Engineer: The target is the RNA polymerase sigma-70 region 4 domain-containing protein from Solibaculum mannosilyticum: MTAKEYLSRYLVAKREIDILLDQRQQLWEMMTKVTPTLQADRVQGGKPGKTEEIRAMYSDLENEIFERYKKMADLMLEVKHAIYGVQNDAQRRVLEYRYINGMTFEKIAVKTDYSWRQVCRIHGKALQKIKMS

The starting nanobody is: QVQLQESGGGLVQAGGSLRLSCTASGRTFLIYTMGWFRQAPGKEREFVATVGTRGDNIDYADSVKGRFTISRDNAKNTVYLQMNSLKPEDTAVYYCAADLDDTGRIVELYIYWGQGTQVTVSS

Computed backbone of the complex, before any changes:
Amino acid sequence: MTAKEYLSRYLVAKREIDILLDQRQQLWEMMTKVTPTLQADRVQGGKPGKTEEIRAMYSDLENEIFERYKKMADLMLEVKHAIYGVQNDAQRRVLEYRYINGMTFEKIAVKTDYSWRQVCRIHGKALQKIKMS
Amino acid sequence: QVQLQESGGGLVQAGGSLRLSCTASGRTFLIYTMGWFRQAPGKEREFVATVGTRGDNIDYADSVKGRFTISRDNAKNTVYLQMNSLKPEDTAVYYCAADLDDTGRIVELYIYWGQGTQVTVSS
Repeated sequence: MTAKEYLSRYLVAKREIDILLDQRQQLWEMMTKVTPTLQADRVQGGKPGKTEEIRAMYSDLENEIFERYKKMADLMLEVKHAIYGVQNDAQRRVLEYRYINGMTFEKIAVKTDYSWRQVCRIHGKALQKIKMS
Repeated sequence: QVQLQESGGGLVQAGGSLRLSCTASGRTFLIYTMGWFRQAPGKEREFVATVGTRGDNIDYADSVKGRFTISRDNAKNTVYLQMNSLKPEDTAVYYCAADLDDTGRIVELYIYWGQGTQVTVSS
């Protein structure tokens, strides 16, 4: 496992949860309807199986999201610990912006007032300083 | 932990076409920017093309612009490289790569890599 792959574990988990949150929102809208005919599908269909199936999917998704948040919290602490071991302030800051705050390199360049090439160079040097475990 | 597998390489005559595919497994494909890189014998790995998570933010190396087209099919977890008007200079091992950022051209920024597929263009 490369240092970049190791540090990316928190950001990957966070983005995967974002996808699940979008799916949960879609299921919520199906269950509640936001139109003037809100709940009309539940009333017209009268089919507890269809409505109950959607509710079961929502509940299952909530449980999966909860378990993934727990794992994400552990990953954040591991990744932050590795980043805070980097002594150089600029290197540590670039890693934190990238792998904790989830900023793109272009946003990091703006935030730090570095060129994007400088951010890439600092990032590459910072990765060499990461101690994994 | 995404695994990338390239396919579609082979031998083709100059002026011909090939379509490379890269299928992702493991982690959610939708979160990754996907790229193609290539490495000819005795040369450094170089950027070919990149496409963002939604099929946007497309960029090409100058040497392939107008001849190659990158695309992705998120339902199939696959990124494609359509290579037209192939030249002997396009001969290389082609690598698929994935990253979390629209970094584009810098090989060192890509997180996951495939094993590569050989493309040989005869004159």

How does it sit?

Analyst: The structures and binding outcomes here are all computer predictions, not measurements. Numbering runs sequentially along each chain, not by an antibody scheme. In CDR1, R27 forms a salt bridge with target E16, while T28, L30 and I31 lie along the helix carrying V12, R15, E16 and I19. In CDR3, L100 rests on target L11, V12 and R15, and D101 pairs with target R98. Binder I106 and L109 meet target W116 and F105 respectively, and binder residues 108 and 110 to 112 run past target K4 and E5.

Engineer: What does L109→W in CDR3 do?

Analyst: Predicted affinity rises. Leucine touches target F105, and tryptophan keeps that contact while reaching C120, so the larger ring probably covers more nonpolar surface. This mutant becomes the working design.

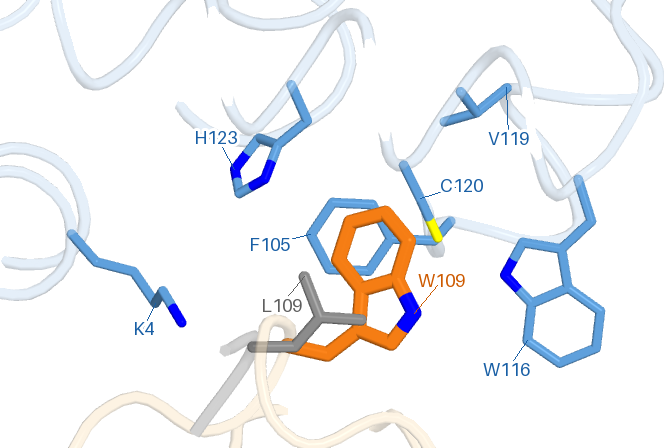
L109→W near target F105, W116 and C120, with the old side chain gray, the new one orange and target residues blue. Each close-up shows one of several predicted models, with close polar atoms joined by dashes; a bond that most other predictions lack is treated as absent in the text.

Engineer: And I31→V and Y32→E in CDR1, with Y112→N in CDR3?

Analyst: That mutant is predicted to bind worse and is dropped. The pose changes: position 31 leaves target V12, R15 and I19, and position 112 leaves E5. Binder E32 hydrogen-bonds to target T104 and pairs with K107, but sits near the like-charged E106. The new polar contacts apparently don't repay the lost packing.

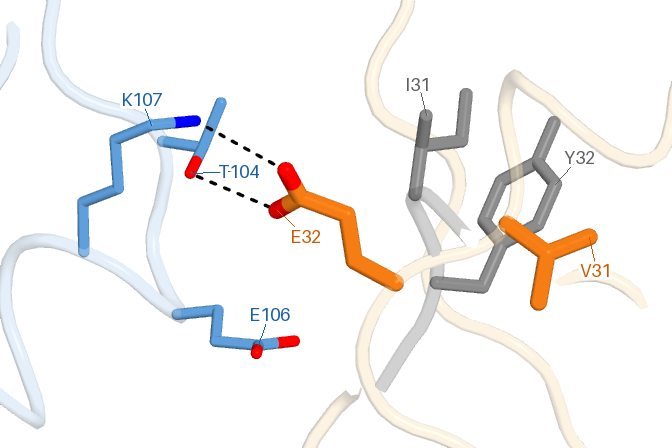
Y32→E and I31→V with target T104, E106 and K107, the old binder laid onto the new pose.

Engineer: What about R105→P in CDR3?

Analyst: Predicted affinity is higher, so the working design takes it. Neither side chain steadily touches the target, so contacts don't explain the gain. Proline restricts the backbone and may steady the loop.

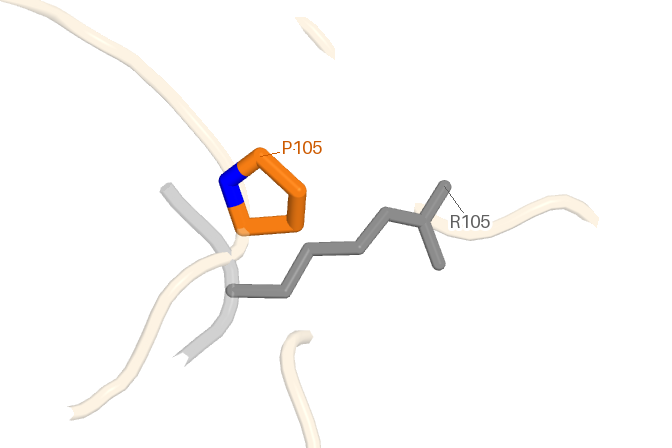
R105→P, with no target residue close enough to draw.

Engineer: Suppose we combine F29→Y and L30→I in CDR1 with D102→N in CDR3.

Analyst: Predicted affinity falls sharply, and no reliable pose emerges, so the mutant is set aside. In the working design, F29 and L30 make no steady target contact and D102 only grazes target T104, which leaves the cause unclear.

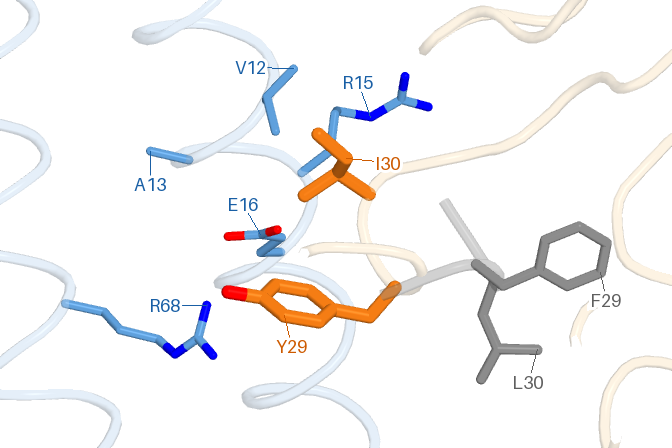
L30→I and F29→Y laid onto the earlier pose, near target V12, R15 and E16.

Engineer: And F29→Y alone?

Analyst: It too is predicted to weaken binding greatly, again without a dependable pose, so F29 stays. This replacement could account for the previous loss by itself. Phenylalanine here often packs into the nanobody's own core, where an added hydroxyl might disturb CDR1.

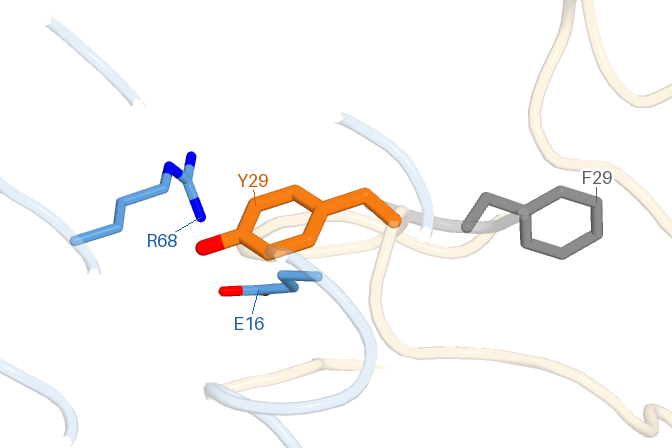
F29→Y laid onto the earlier pose, with target E16 and R68.

Engineer: How about I106→V, W109→G and Y110→L in CDR3?

Analyst: Predicted affinity is far lower, with no trustworthy placement, and none is kept. Beforehand, I106 touches target W116, W109 lies against F105 and E106, and Y110's backbone bonds to K4. Losing the tryptophan ring is a plausible cause, though it isn't isolated.

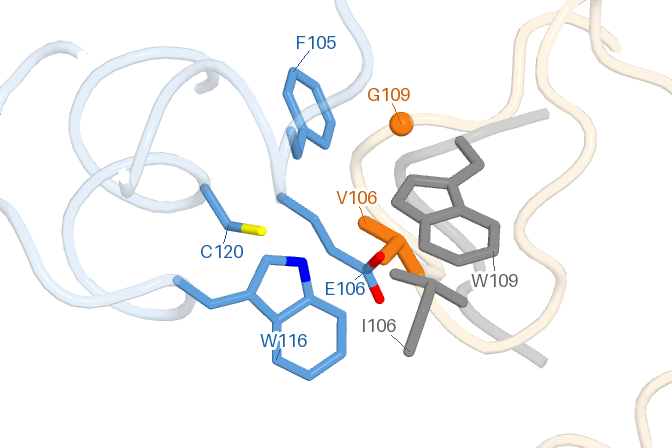
W109→G and I106→V with target F105, E106, W116 and C120.

Engineer: What does D102→N do by itself?

Analyst: Predicted affinity is about the same, so the working design stands. Where aspartate brushes target T104, the neutral amide settles against T104 and F105. But binder L100 loses its packing on R15, and I111 on S8, perhaps cancelling the gain.

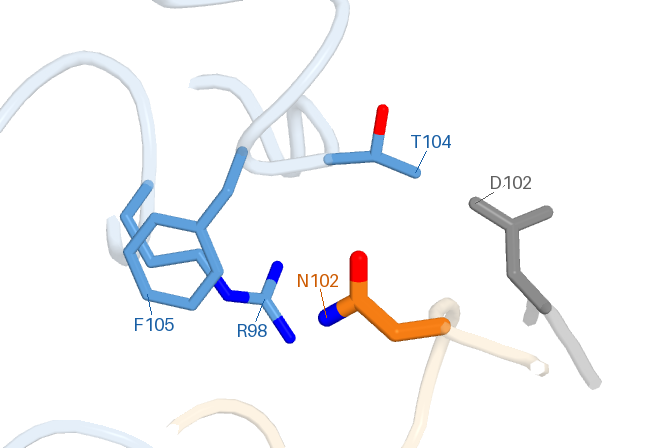
D102→N beside target R98, T104 and F105.

Engineer: Consider Y32→L in CDR1, with L100→F, D101→F and I111→V in CDR3.

Analyst: The mutant is predicted to bind much worse and is discarded. Position 32 loses its faint touch on target V12, F100 moves off L11 toward S8, F101 trades a salt bridge with R15 for packing on L11 and R15, and V111 misses S8. The pose shifts, creating salt bridges elsewhere but breaking the backbone bonds from binder E108 and Y110 to target K4. The two rings may be too bulky here.

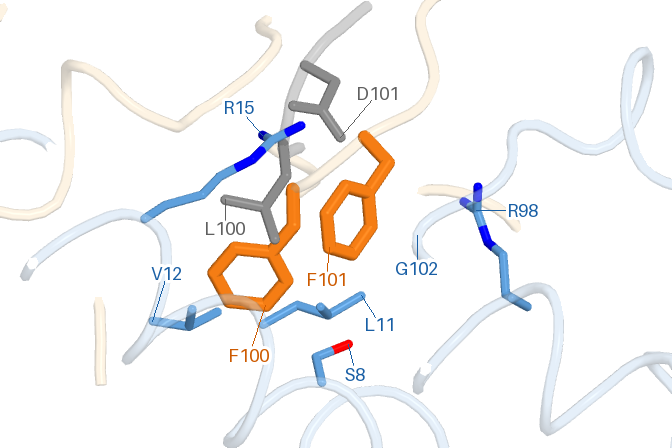
L100→F and D101→F near target S8, L11, V12 and R15.

Engineer: What happens with R27→K in CDR1?

Analyst: Predicted affinity barely moves, and R27 stays. Lysine loses the packing and salt bridge with target E16 while remaining near the positive R68. That suggests the bridge contributes little.

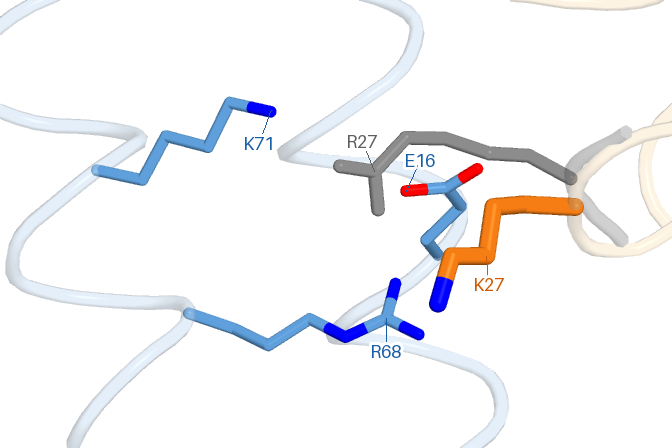
R27→K with target E16, R68 and K71.

Engineer: And R27→H and I31→K in CDR1, with L100→T and D102→E in CDR3?

Analyst: Together they are predicted to weaken binding severely, leaving no credible pose, and are dropped. They remove R27's bridge to target E16 and lengthen the acid near T104. More suspect, though not isolated, is that I31 and L100, which cover the patch around target V12, both turn polar, with the lysine potentially facing R15.

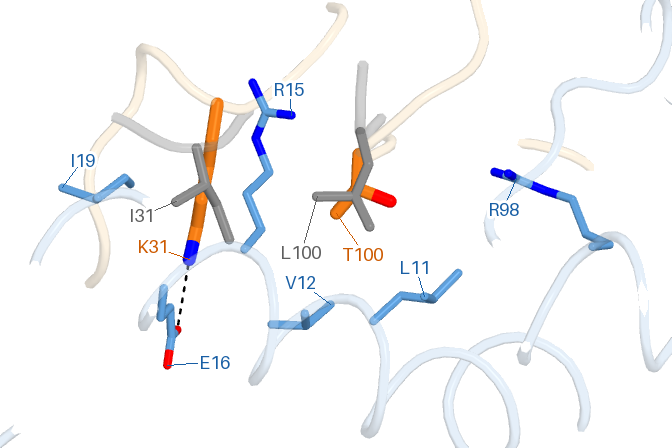
I31→K and L100→T with target L11, V12, R15 and I19.

Engineer: What about R27→N and L30→I in CDR1, with D101→G and D102→N in CDR3?

Analyst: Predicted affinity rises, and all four enter the working design. N27 hydrogen-bonds to target E16 without putting a positive charge beside R68, and I30 gains contact with I19. G101 gives up the R15 salt bridge, while N102 lies against T104 and F105 and bonds to F105's backbone. The backbones of binder T28 and L100 also bond to target E16 and R98 respectively. Glycine may let the loop settle closer, but no single replacement can take the credit, and D102→N alone made little difference.

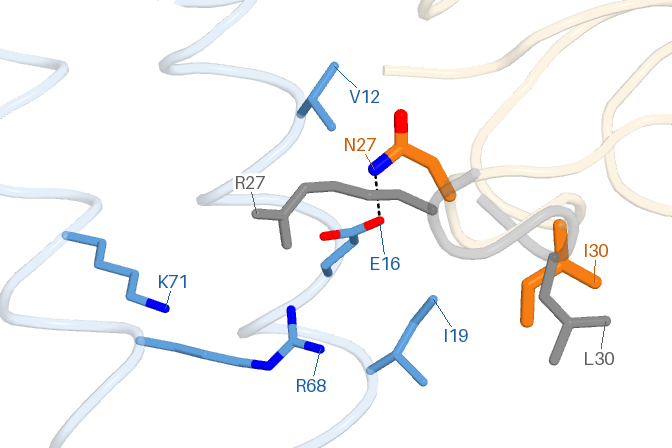
R27→N and L30→I near target E16, I19 and R68.

Engineer: And I31→V alone, in CDR1?

Analyst: Predicted affinity is lower, so I31 stays. Isoleucine touches target V12 and R15, whereas valine touches R15 and E16. Being one carbon smaller seems to cost it the hydrophobic contact with V12.

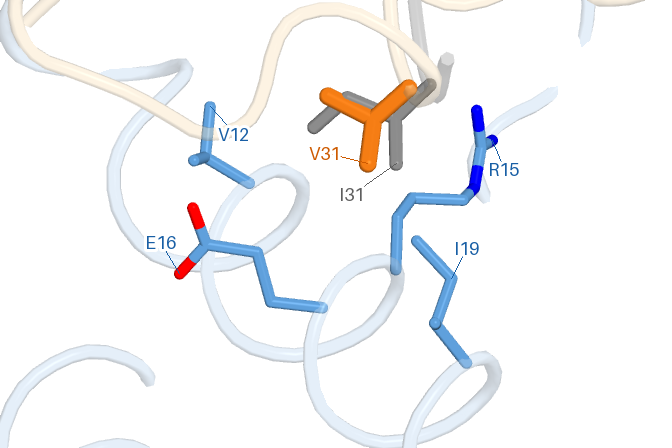
I31→V with target V12, R15, E16 and I19.

Engineer: How do L100→V, N102→D and I111→L in CDR3 fare?

Analyst: Predicted affinity falls steeply, and the working design is unchanged. V100 still touches target L11 and V12 but loses the backbone bond to R98. D102 lets go of F105, probably in part because aspartate cannot donate a hydrogen bond to its backbone. L111 keeps isoleucine's contacts. Elsewhere, CDR1's bonds to target E16 disappear, as does W109's packing on E106.

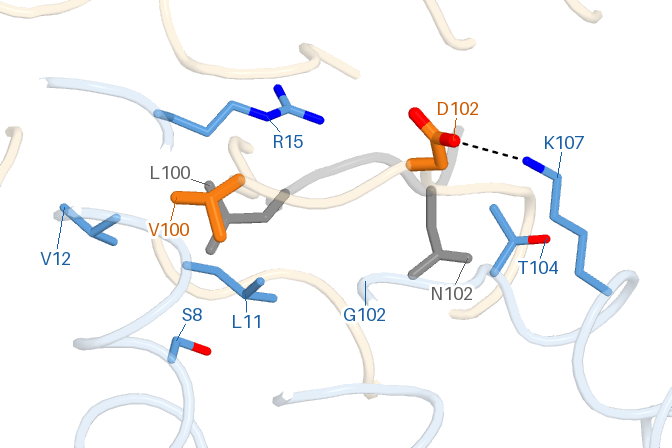
L100→V and N102→D near target L11, V12, R15 and T104.

Engineer: And L100→H, G101→F and I111→Q, also in CDR3?

Analyst: This mutant is predicted to bind far worse, has no reliable pose and is not kept. It puts polar groups where L100 meets target L11 and V12 and where I111 meets K4, E5 and S8, and adds a ring near R15. Lost hydrophobic packing or crowding could be responsible.

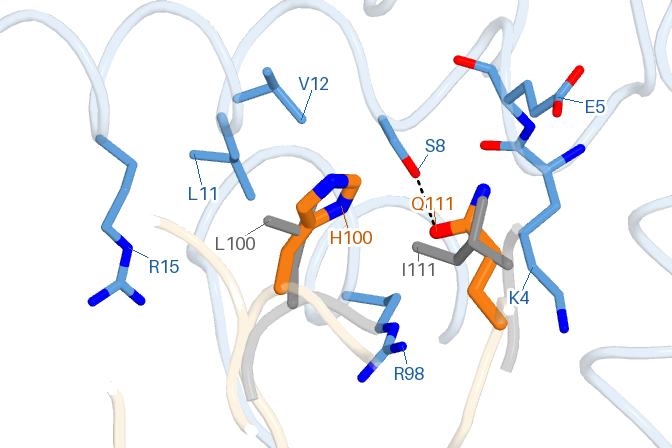
L100→H and I111→Q with target K4, E5, S8, L11 and V12.

Engineer: What does I106→Q in CDR3 do?

Analyst: Predicted affinity is essentially unchanged, and I106 remains. Glutamine rests on target W116 as isoleucine does, so this contact apparently doesn't require a hydrophobic side chain.

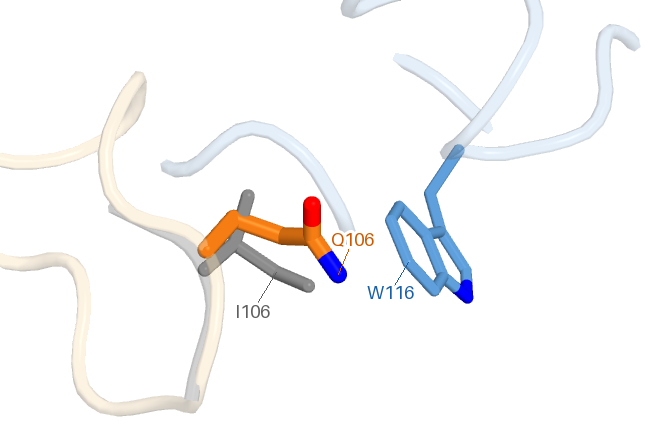
I106→Q beside target W116.

Engineer: What about I106→P, I111→T and Y112→F in CDR3?

Analyst: They are predicted to strengthen binding and join the working design. P106 still meets target W116, T111 keeps K4 and E5 but leaves S8, and F112 still lies on E5. These contacts don't explain the gain. A second proline might stiffen the loop, and threonine might suit its charged neighbours, but neither is tested alone.

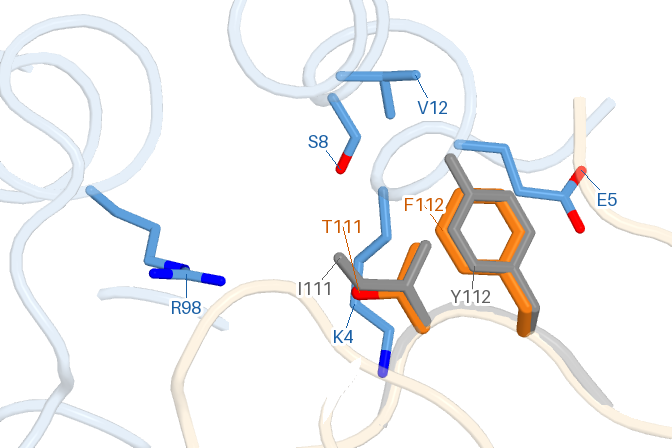
I111→T and Y112→F near target K4, E5 and S8.

Engineer: And G101→D, N102→D, P105→R and T111→I in CDR3?

Analyst: Predicted affinity falls, so these reversions are dropped. D101 forms salt bridges with target R15 and R98, I111 regains S8, and position 105 still has no steady contact. However, D102 leaves T104 and F105, and L100 loses its backbone bond to R98. The salt bridges seem not to compensate for that fit and the lost proline.

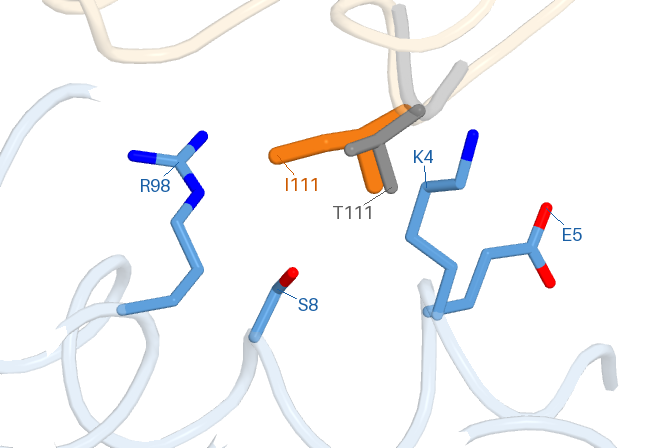
T111→I with target K4, E5, S8 and R98.

Engineer: Which design is best overall?

Analyst: The working design, which carries R27→N, L30→I, D101→G, D102→N, R105→P, I106→P, L109→W, I111→T and Y112→F. Its predicted affinity is far higher than the start's, and its interface is modelled with confidence: QVQLQESGGGLVQAGGSLRLSCTASGNTFIIYTMGWFRQAPGKEREFVATVGTRGDNIDYADSVKGRFTISRDNAKNTVYLQMNSLKPEDTAVYYCAADLGNTGPPVEWYTFWGQGTQVTVSS

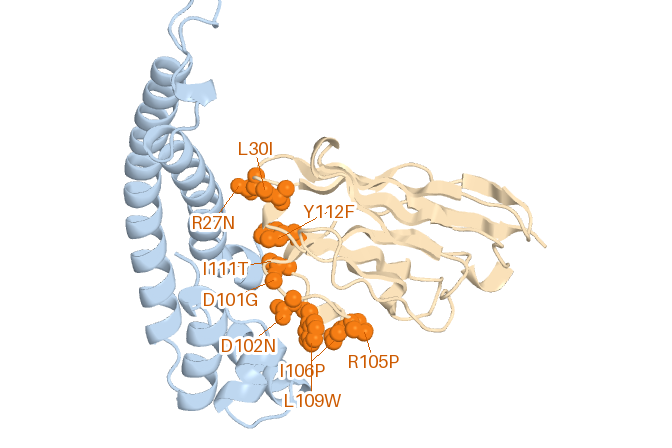
The final complex, target pale blue and binder pale orange, with side chains that differ from the start as orange spheres.

Engineer: So what does this target want from a binder?

Analyst: The predictions favor aliphatic side chains along the target's L11, V12, R15 and I19 face, supplied by binder I30, I31 and L100, and a tryptophan at 109 against target F105, E106, W116 and C120. Around these, they favor hydrogen bonds: N27 and T28 to target E16, N102 to F105's backbone, and the binder's backbone at 100 to R98 and at 108 and 110 to K4. Binder D99 adds a salt bridge to R98. Proline helps at 105, while 106 tolerates varied side chains. G101, T111 and F112 belong to favorable combinations, though their individual worth is unknown.

The predictions argue against tyrosine at 29 and valine at 31. Less certainly, since those replacements come in groups, they argue against changing L100, stripping the ring from 109, placing phenylalanine at 101, or gaining salt bridges at the expense of packing and backbone hydrogen bonds.